Target, DUF2173 family protein: MSVYSAIARLPGVLAAGEYSYRGDRYSYDGDMTDEMAKMASIMCRSTSLTVHMQVNMMKSLGTDCGCSPSRGWVVNGADYTVCVIGNNFCFLNNGESSLNQVMSMLLEHVDDKNDEKI
Starting design, a nanobody numbered sequentially along its chain: QVQLQESGGGLVEAGGSLRLSCLGSGLYDSITYMGWFRQAPGKEREFVASIRRSDGSTNYADSVKGRFTISRDNAKNTVYLQMSSLKPEDTAVYYCAGSALFQPRVWGQGTQVTVSS

Here is the predicted structure of the unmutated complex.
């Protein structure tokens, strides 16, 4: 089972997915149409690329900024929260879902994939 | 457009029970989560319980687990909150809410629940 499918089943999670780093594929689970998932994948990937660029620019201000490499980003809206770690994205109901739980699962997934590359 | 109407609130003695109802109308089928929130005077609105329409899975705030039960009647477009073993700290306005991706959350007008000691 993919990590995004596990997250999509958590309480208060509307949907979750994964975009390819090339931007040519995406997968998802939860309460999204394919058109929604395509748009979400494009938007989340674009935002992640911008965050990576900004973090790399911040490194030039010092030798150890503490924010590189970036792990992801969060947008907290009025009703919903968008959370992206690595190339996995999800949409959460505010007030119900646990952002900490979702982030912990996604961070563990990213760390496990790095270990497997060894 | 989705509209939600709560009912069933009132005054009850501690240890008592109430059943709240939330009737949905409009484009109700677009809603994927239905739930209950509550707000006591001077406090922020807090999550109580939810039910996912697709599989009926439920979630509860720790403060109400074992005492409250959320359920649904899809034929009537109605969600219920059965409250038992009520405590004075359960006193609040209870709001029904509906959620779906890329749509603003929909709220009912609220129903007052008052638990006397």

Every structure here, and every stated effect on binding, comes from a prediction model; nothing was measured at the bench.

Problem: The first design makes two swaps in CDR2 of the starting nanobody, S54A and S57R. One trades a small polar side chain for a smaller nonpolar one; the other brings in a long positive charge. What do they do together?

Solution: The predicted effect is positive, and both swaps enter the baseline. Neither serine had a lasting contact with the target, and Ala54 has none either. Arg57 only grazes target Ala8 and Arg9. Elsewhere, binder Tyr33 gives up its contacts with target Gly12, and Arg52 loses a hydrogen bond to the backbone of Ala8. These contacts don't account for the gain, and the two swaps can't be told apart.

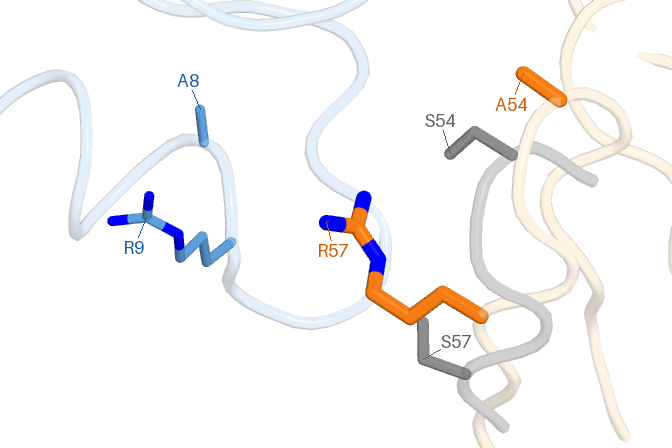
Close-up of S57R and S54A, with the old side chains gray, the new ones orange and target residues Ala8 and Arg9 blue. In every panel, a dashed line is a polar contact in that particular model; the text goes by what most predictions agree on, which may be fewer bonds.

Problem: Asn59 sits near the end of CDR2. N59T keeps a polar side chain but shortens it. Does the shorter one serve as well?

Solution: The swap is predicted to be harmful, so Asn59 stays. Asn59 rests against target Pro11 and hydrogen-bonds to target Glu96. Thr59 keeps the proline and loses the glutamate, probably because it is too short to reach. Binder Ser99 also loses its contact with target Tyr80, so the damage may not all be local.

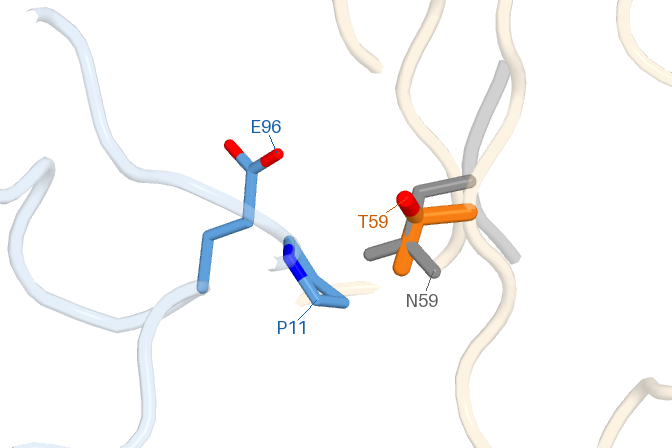
Close-up of N59T with target residues Pro11 and Glu96.

Problem: Phe102 lies in CDR3. F102R replaces an aromatic ring with a long, charged chain. Which does this part of the target favor?

Solution: It favors the ring: the predicted effect is negative, and the baseline is unchanged. Both side chains lie against target Met36, on a helix, but a charge is likely a poorer partner for that oily surface. Binder Leu101 gains contacts with target Leu14 and Met36, while Arg52 loses its salt bridge with target Asp31, which may add to the cost.

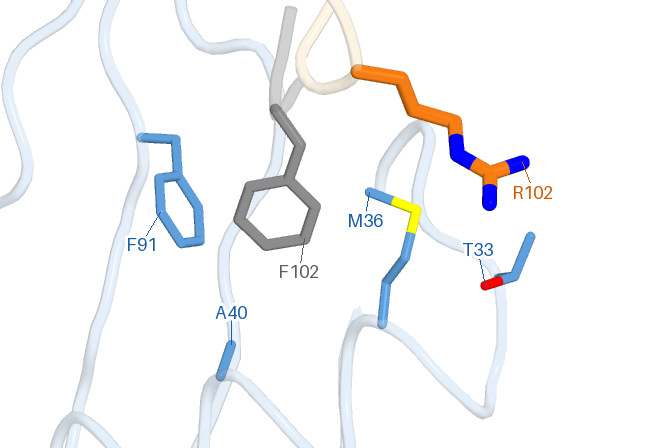
Close-up of F102R with target residues Thr33, Met36, Ala40 and Phe91.

Problem: The next design places two arginines in CDR3 at once, A100R and Q103R. Can the loop carry both?

Solution: Together they are predicted to be harmful, and neither is kept. Yet residues 100 and 103 each hold target Tyr80 through their own backbone, and both of those bonds survive. Binder Thr32 and Tyr33 even gain hydrogen bonds, to target Asp31 and the backbone of Gly12, while Arg52 loses its salt bridge with Asp31. The contacts leave the cause open, and the pair can't be split.

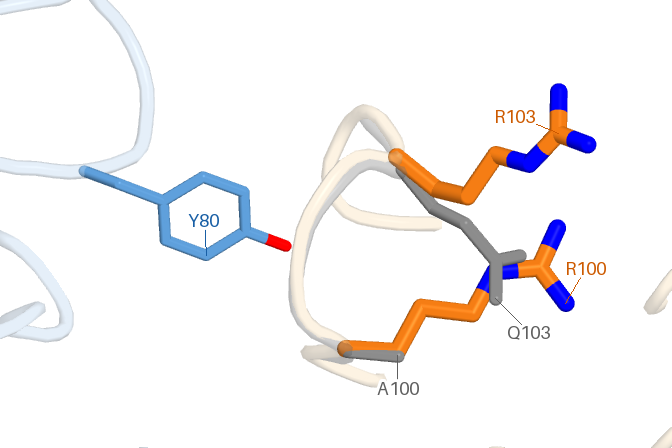
Close-up of A100R and Q103R with target residue Tyr80.

Problem: A100M tests position 100 alone, with a long side chain that carries no charge. How does it compare with alanine?

Solution: It is predicted to be harmless, with no clear change, so Ala100 remains. The backbone bond to target Tyr80 holds. The surroundings shift just as they did with the two arginines: Thr32 and Tyr33 gain their hydrogen bonds and Arg52 loses its salt bridge. That shift alone therefore seems an unlikely cause of the arginine pair's poor showing.

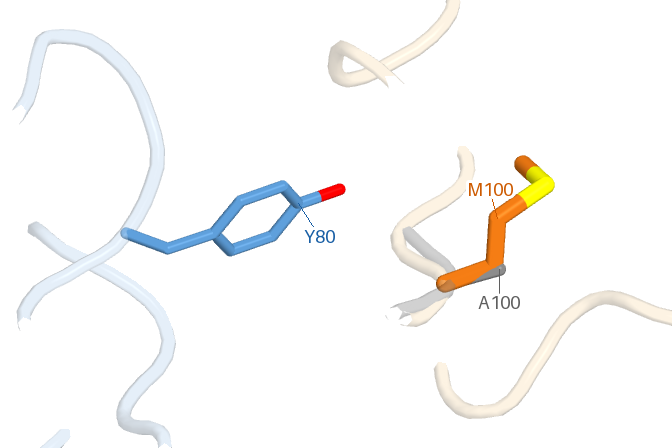
Close-up of A100M with target residue Tyr80.

Problem: Leu101 is near the middle of CDR3. L101Y offers a larger, aromatic side chain with a polar tip. Is bigger better here?

Solution: No; the predicted effect is strongly negative, and Leu101 stays. Leucine touches target Met32 and Phe91. Tyrosine touches both and adds Met36, so a count of neighbors would mislead. A likely reason is that the bulkier side chain, with its polar hydroxyl, suits these oily surroundings poorly.

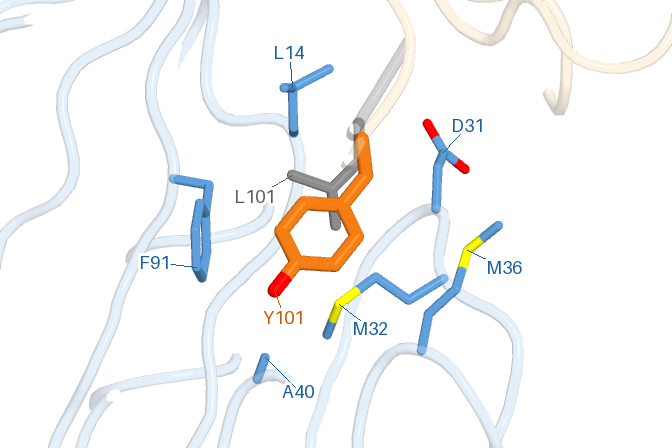
Close-up of L101Y with target residues Leu14, Asp31, Met32, Met36, Ala40 and Phe91.

Problem: What if the positive charge moves from CDR2 to CDR1? This design pairs T32R with R52T.

Solution: The pair is predicted to be harmful, and the baseline keeps Thr32 and Arg52. Arg52 formed a salt bridge with target Asp31; Thr52 only brushes it. Arg32 lies against the same aspartate, as Thr32 did, but forms no salt bridge. Losing that charge pairing is a plausible cause, though the two swaps came together. New contacts from Tyr33 to target Asn93 and Glu96 don't make up for it.

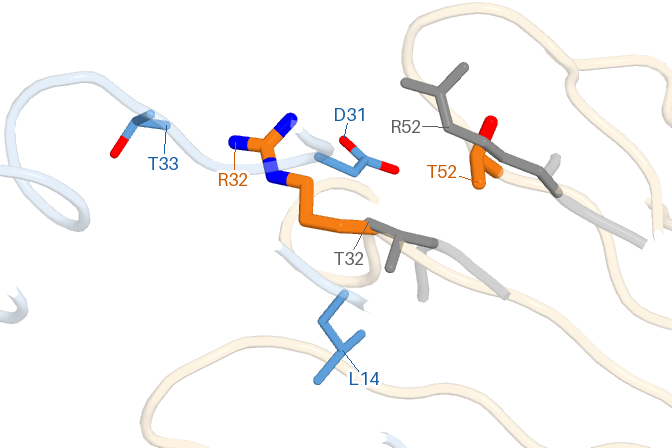
Close-up of T32R and R52T with target residues Leu14, Asp31 and Thr33.

Problem: Y33R turns to the neighboring CDR1 residue, exchanging an aromatic side chain for a positively charged one. Does the target reward the charge?

Solution: Yes, the predicted effect is positive, and Arg33 joins the baseline. Tyr33 hydrogen-bonded to the backbone of target Val13 and lay against Leu14. Arg33 does both and adds a salt bridge with target Asp31, so opposite charges probably help. One drawback appears nearby: binder Arg57 now sits close to target Arg9, which carries the same charge.

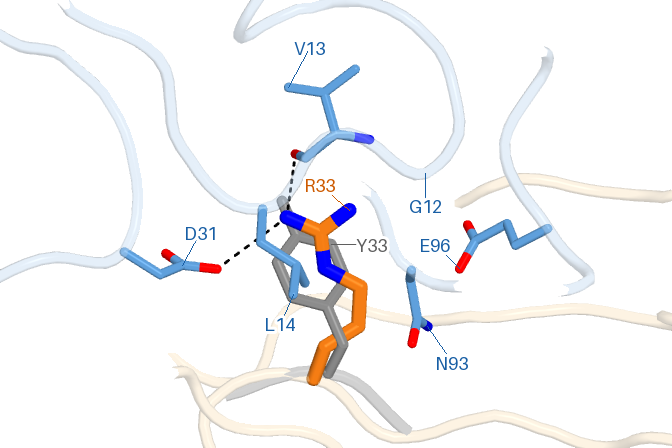
Close-up of Y33R with target residues Gly12, Val13, Leu14, Asp31, Asn93 and Glu96.

Problem: R33P tests the same position with a short, rigid, uncharged residue. Can proline stand in for the new arginine?

Solution: It can't, by this prediction: the swap is strongly harmful, and Arg33 stays. Pro33 makes no lasting contact, so the links to target Val13, Leu14 and Asp31 all go. The harm spreads, since Thr32 and Arg52 also lose their contacts with Asp31. Proline has neither the charge nor the length to replace what arginine did.

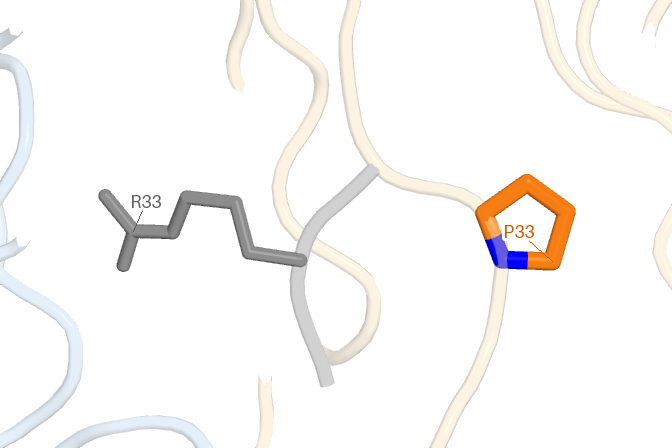
Close-up of R33P, with the old binder laid onto the new pose and no target residue close enough to be drawn.

Problem: L101F returns to the middle of CDR3 with an aromatic ring that has no polar group. How does it fare?

Solution: The predicted effect is negative, and Leu101 is kept. In the current baseline, leucine touches target Leu14, Met32, Met36 and Phe91; phenylalanine keeps all but Leu14. As this ring is nonpolar, polarity can't be the whole objection to aromatics here, and size is a likely part of it.

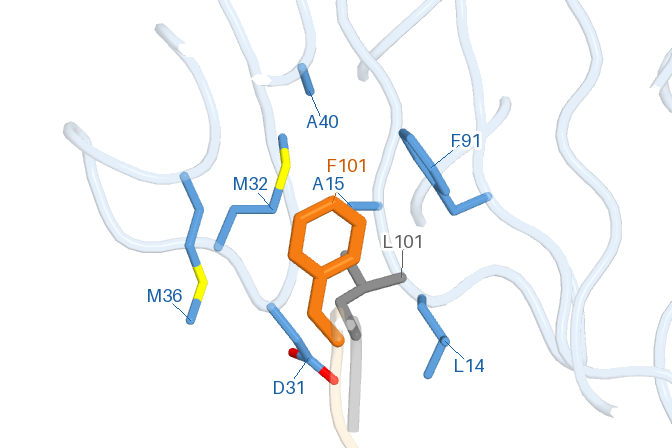
Close-up of L101F with target residues Leu14, Ala15, Asp31, Met32, Met36, Ala40 and Phe91.

Problem: This design joins S50M, in CDR2, to R105H, at the end of CDR3. Can both positions give up their original chemistry?

Solution: The combination is predicted to be very harmful, and neither swap is carried forward. Ser50 hydrogen-bonds to target Glu96, while Met50, which is nonpolar, merely skims it. His105 keeps much of arginine's network around target Asp79 and Asn93 but drops the bond to the backbone of Asn94. The lost polar contact at position 50 may weigh heavily, but this design can't assign shares.

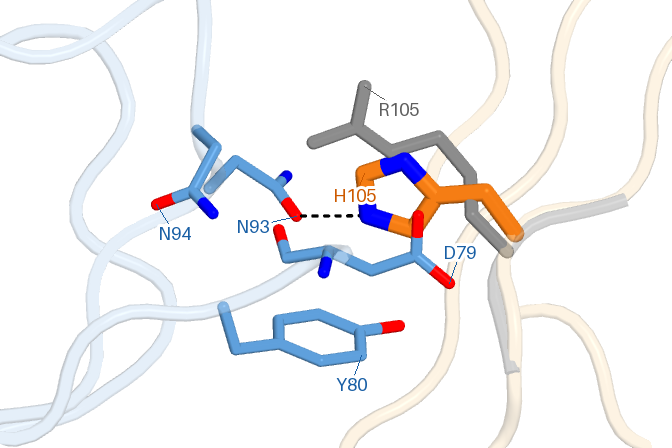
Close-up of R105H with target residues Asp79, Tyr80, Asn93 and Asn94.

Problem: R52M changes Arg52 by itself, keeping a long side chain but removing its charge. Is length enough?

Solution: It isn't; the swap is predicted to be harmful, and Arg52 stays. Arginine lies against target Asp31 and forms a salt bridge with it, whereas Met52 has no lasting contact. New salt bridges from Arg33 to target Glu96 and from Arg105 to target Asp79 don't rescue the design. The missing charge is the likely reason.

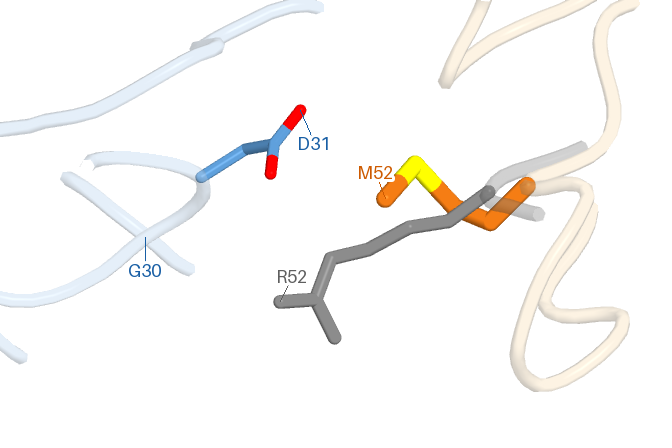
Close-up of R52M with target residues Gly30 and Asp31.

Problem: L101I keeps the same atoms as leucine but branches nearer the backbone. Can so small a change matter?

Solution: It is predicted to be helpful, and Ile101 enters the baseline. Both side chains touch the same target residues: Leu14, Met32, Met36 and Phe91. Binder Arg105 gains a salt bridge with target Asp79. The contacts explain little more, though isoleucine's different shape may suit the oily pocket better.

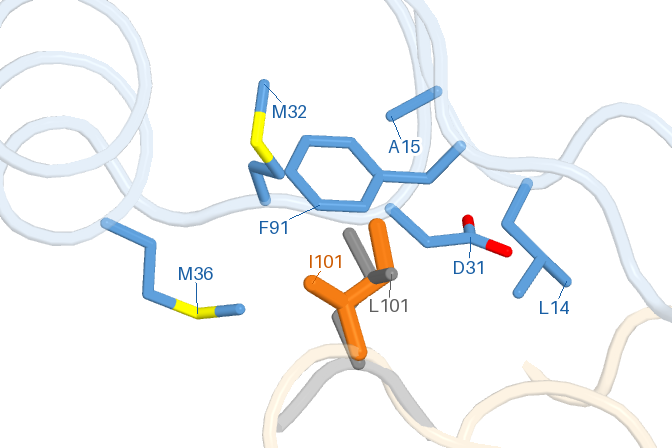
Close-up of L101I with target residues Leu14, Ala15, Asp31, Met32, Met36 and Phe91.

Problem: Q103L puts an oily side chain in place of a polar one in CDR3. Does the target notice?

Solution: Hardly: the swap is predicted to be harmless, and the baseline keeps Gln103. Before and after, residue 103 hydrogen-bonds to target Tyr80 through its backbone. As the side chain isn't the part making that contact, its identity probably matters little.

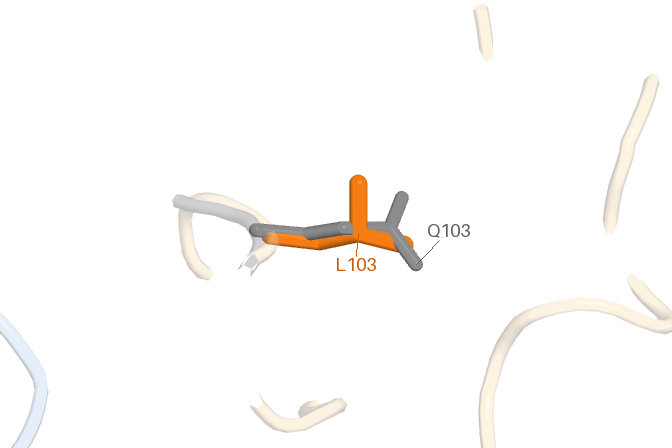
Close-up of Q103L, with no target residue close enough to be drawn.

Problem: R33H gives CDR1 a shorter side chain that can still form hydrogen bonds. Does it match arginine?

Solution: Roughly, yes. The swap is predicted to be harmless, but without a gain Arg33 remains. His33 still touches target Leu14 and trades the salt bridge with Asp31 for a hydrogen bond, while the bond to Val13 disappears. Keeping a polar link to Asp31 may be what spares it.

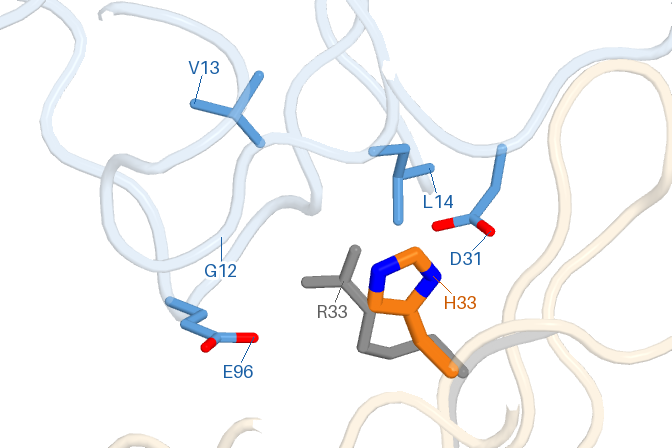
Close-up of R33H with target residues Gly12, Val13, Leu14, Asp31 and Glu96.

Problem: P104R adds a positive charge near the end of CDR3. Does it find a use?

Solution: No clear change is predicted, and Pro104 stays. Proline and arginine alike make only fleeting contact with target Asp79 and Tyr80. Binder Arg105 loses its salt bridge with Asp79, apparently without a net penalty.

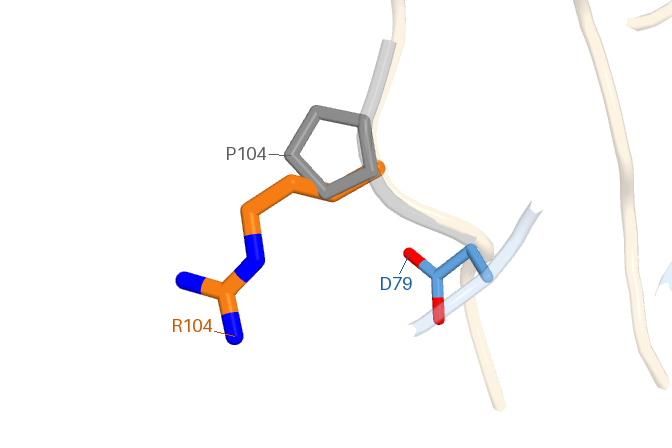
Close-up of P104R with target residue Asp79.

Problem: T32S trims one methyl group from a CDR1 side chain and keeps its hydroxyl. Is the methyl needed?

Solution: Apparently not; the swap is predicted to be harmless, and the baseline holds with Thr32. Ser32 still lies against target Asp31 and adds a hydrogen bond to it. Arg105 again loses its salt bridge with Asp79, so the gain and the loss may offset each other.

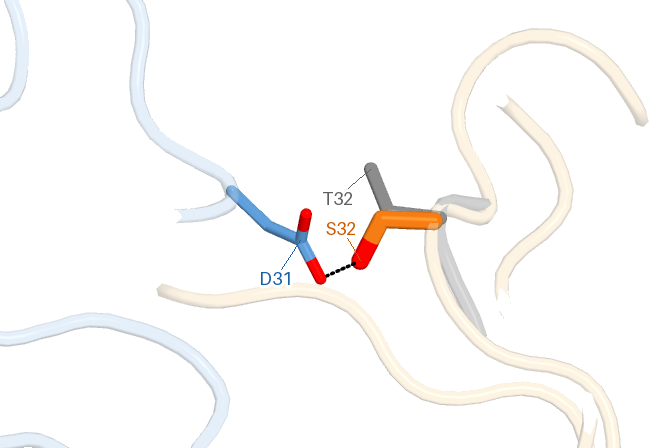
Close-up of T32S with target residue Asp31.

Problem: Gly98 opens the target-facing part of CDR3. G98V gives it a branched side chain. Is there room?

Solution: The predicted effect is negative, and Gly98 stays. Glycine had only a glancing contact with target Tyr80, and valine loses even that. Binder Phe102 also loses target Met43, and Arg52 no longer rests against Asp31. The added bulk may disturb the loop, but the contacts don't prove it.

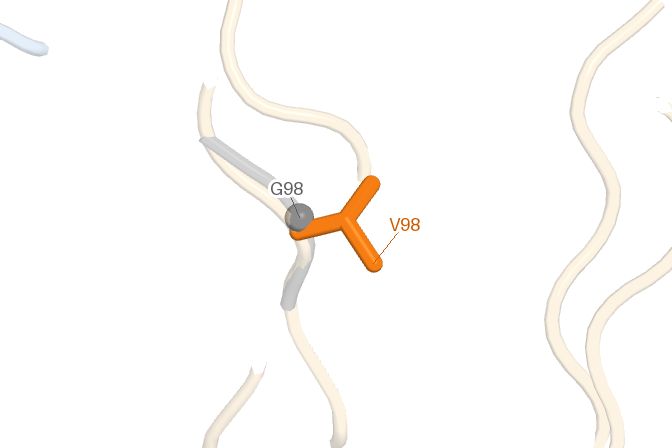
Close-up of G98V, with no target residue close enough to be drawn.

Problem: S50N enlarges the CDR2 side chain while keeping it polar. Does that suit the target?

Solution: It is predicted to be harmless, with no clear gain, so Ser50 remains. Asn50 keeps the hydrogen bond to target Glu96, the likely reason the swap is tolerated. Around it, Arg33 gains a bond to the backbone of Leu14, while Asn59 loses its bond to Glu96.

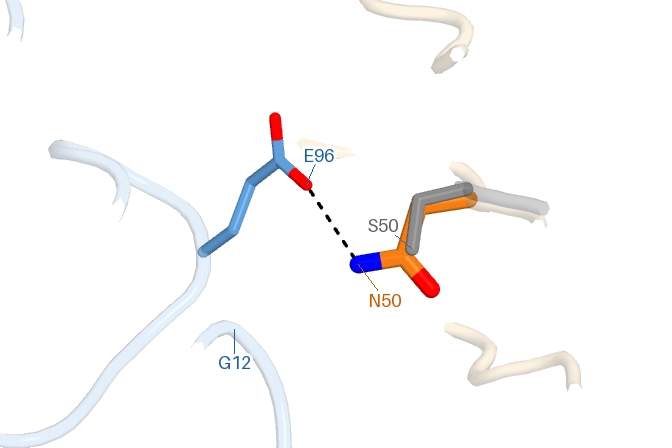
Close-up of S50N with target residues Gly12 and Glu96.

The best design overall carries S54A, S57R, Y33R and L101I, and its predicted improvement over the start is large: QVQLQESGGGLVEAGGSLRLSCLGSGLYDSITRMGWFRQAPGKEREFVASIRRADGRTNYADSVKGRFTISRDNAKNTVYLQMSSLKPEDTAVYYCAGSAIFQPRVWGQGTQVTVSS

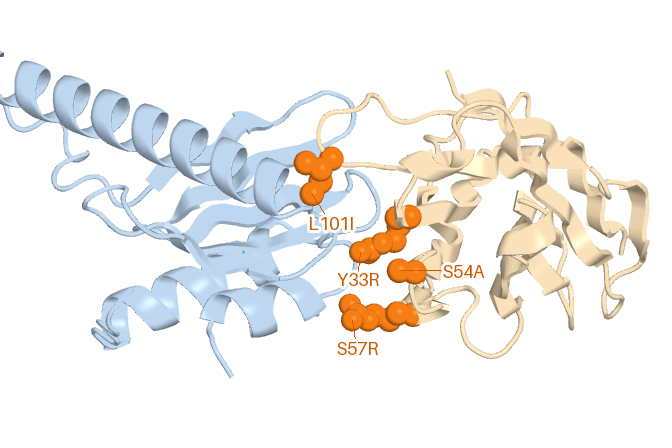
The whole final complex, with the target pale blue, the binder pale orange and the side chains that differ from the start shown as orange spheres.

What does this target want from a binder? The predictions favor positive charge facing target Asp31: arginine at 52, and arginine at 33, where histidine also serves but proline doesn't. Position 101 wants a branched, nonpolar side chain, isoleucine ahead of leucine, and no aromatic ring. Position 102 favors phenylalanine over arginine beside Met36. Near Glu96, position 50 does well with a small polar side chain, serine or asparagine; methionine there failed only alongside R105H, so the doubt remains. Asparagine at 59 is preferred to threonine, although its bond to Glu96 can be lost without clear harm. Glycine at 98 is best left alone. Positions 100 and 103 hold Tyr80 by backbone, so uncharged swaps are tolerated there, while a pair of arginines is best avoided. Arg105 reaches Asp79, Asn93 and Asn94 and is worth keeping, though its salt bridge with Asp79 seems dispensable. The benefit of S54A with S57R is predicted but unexplained.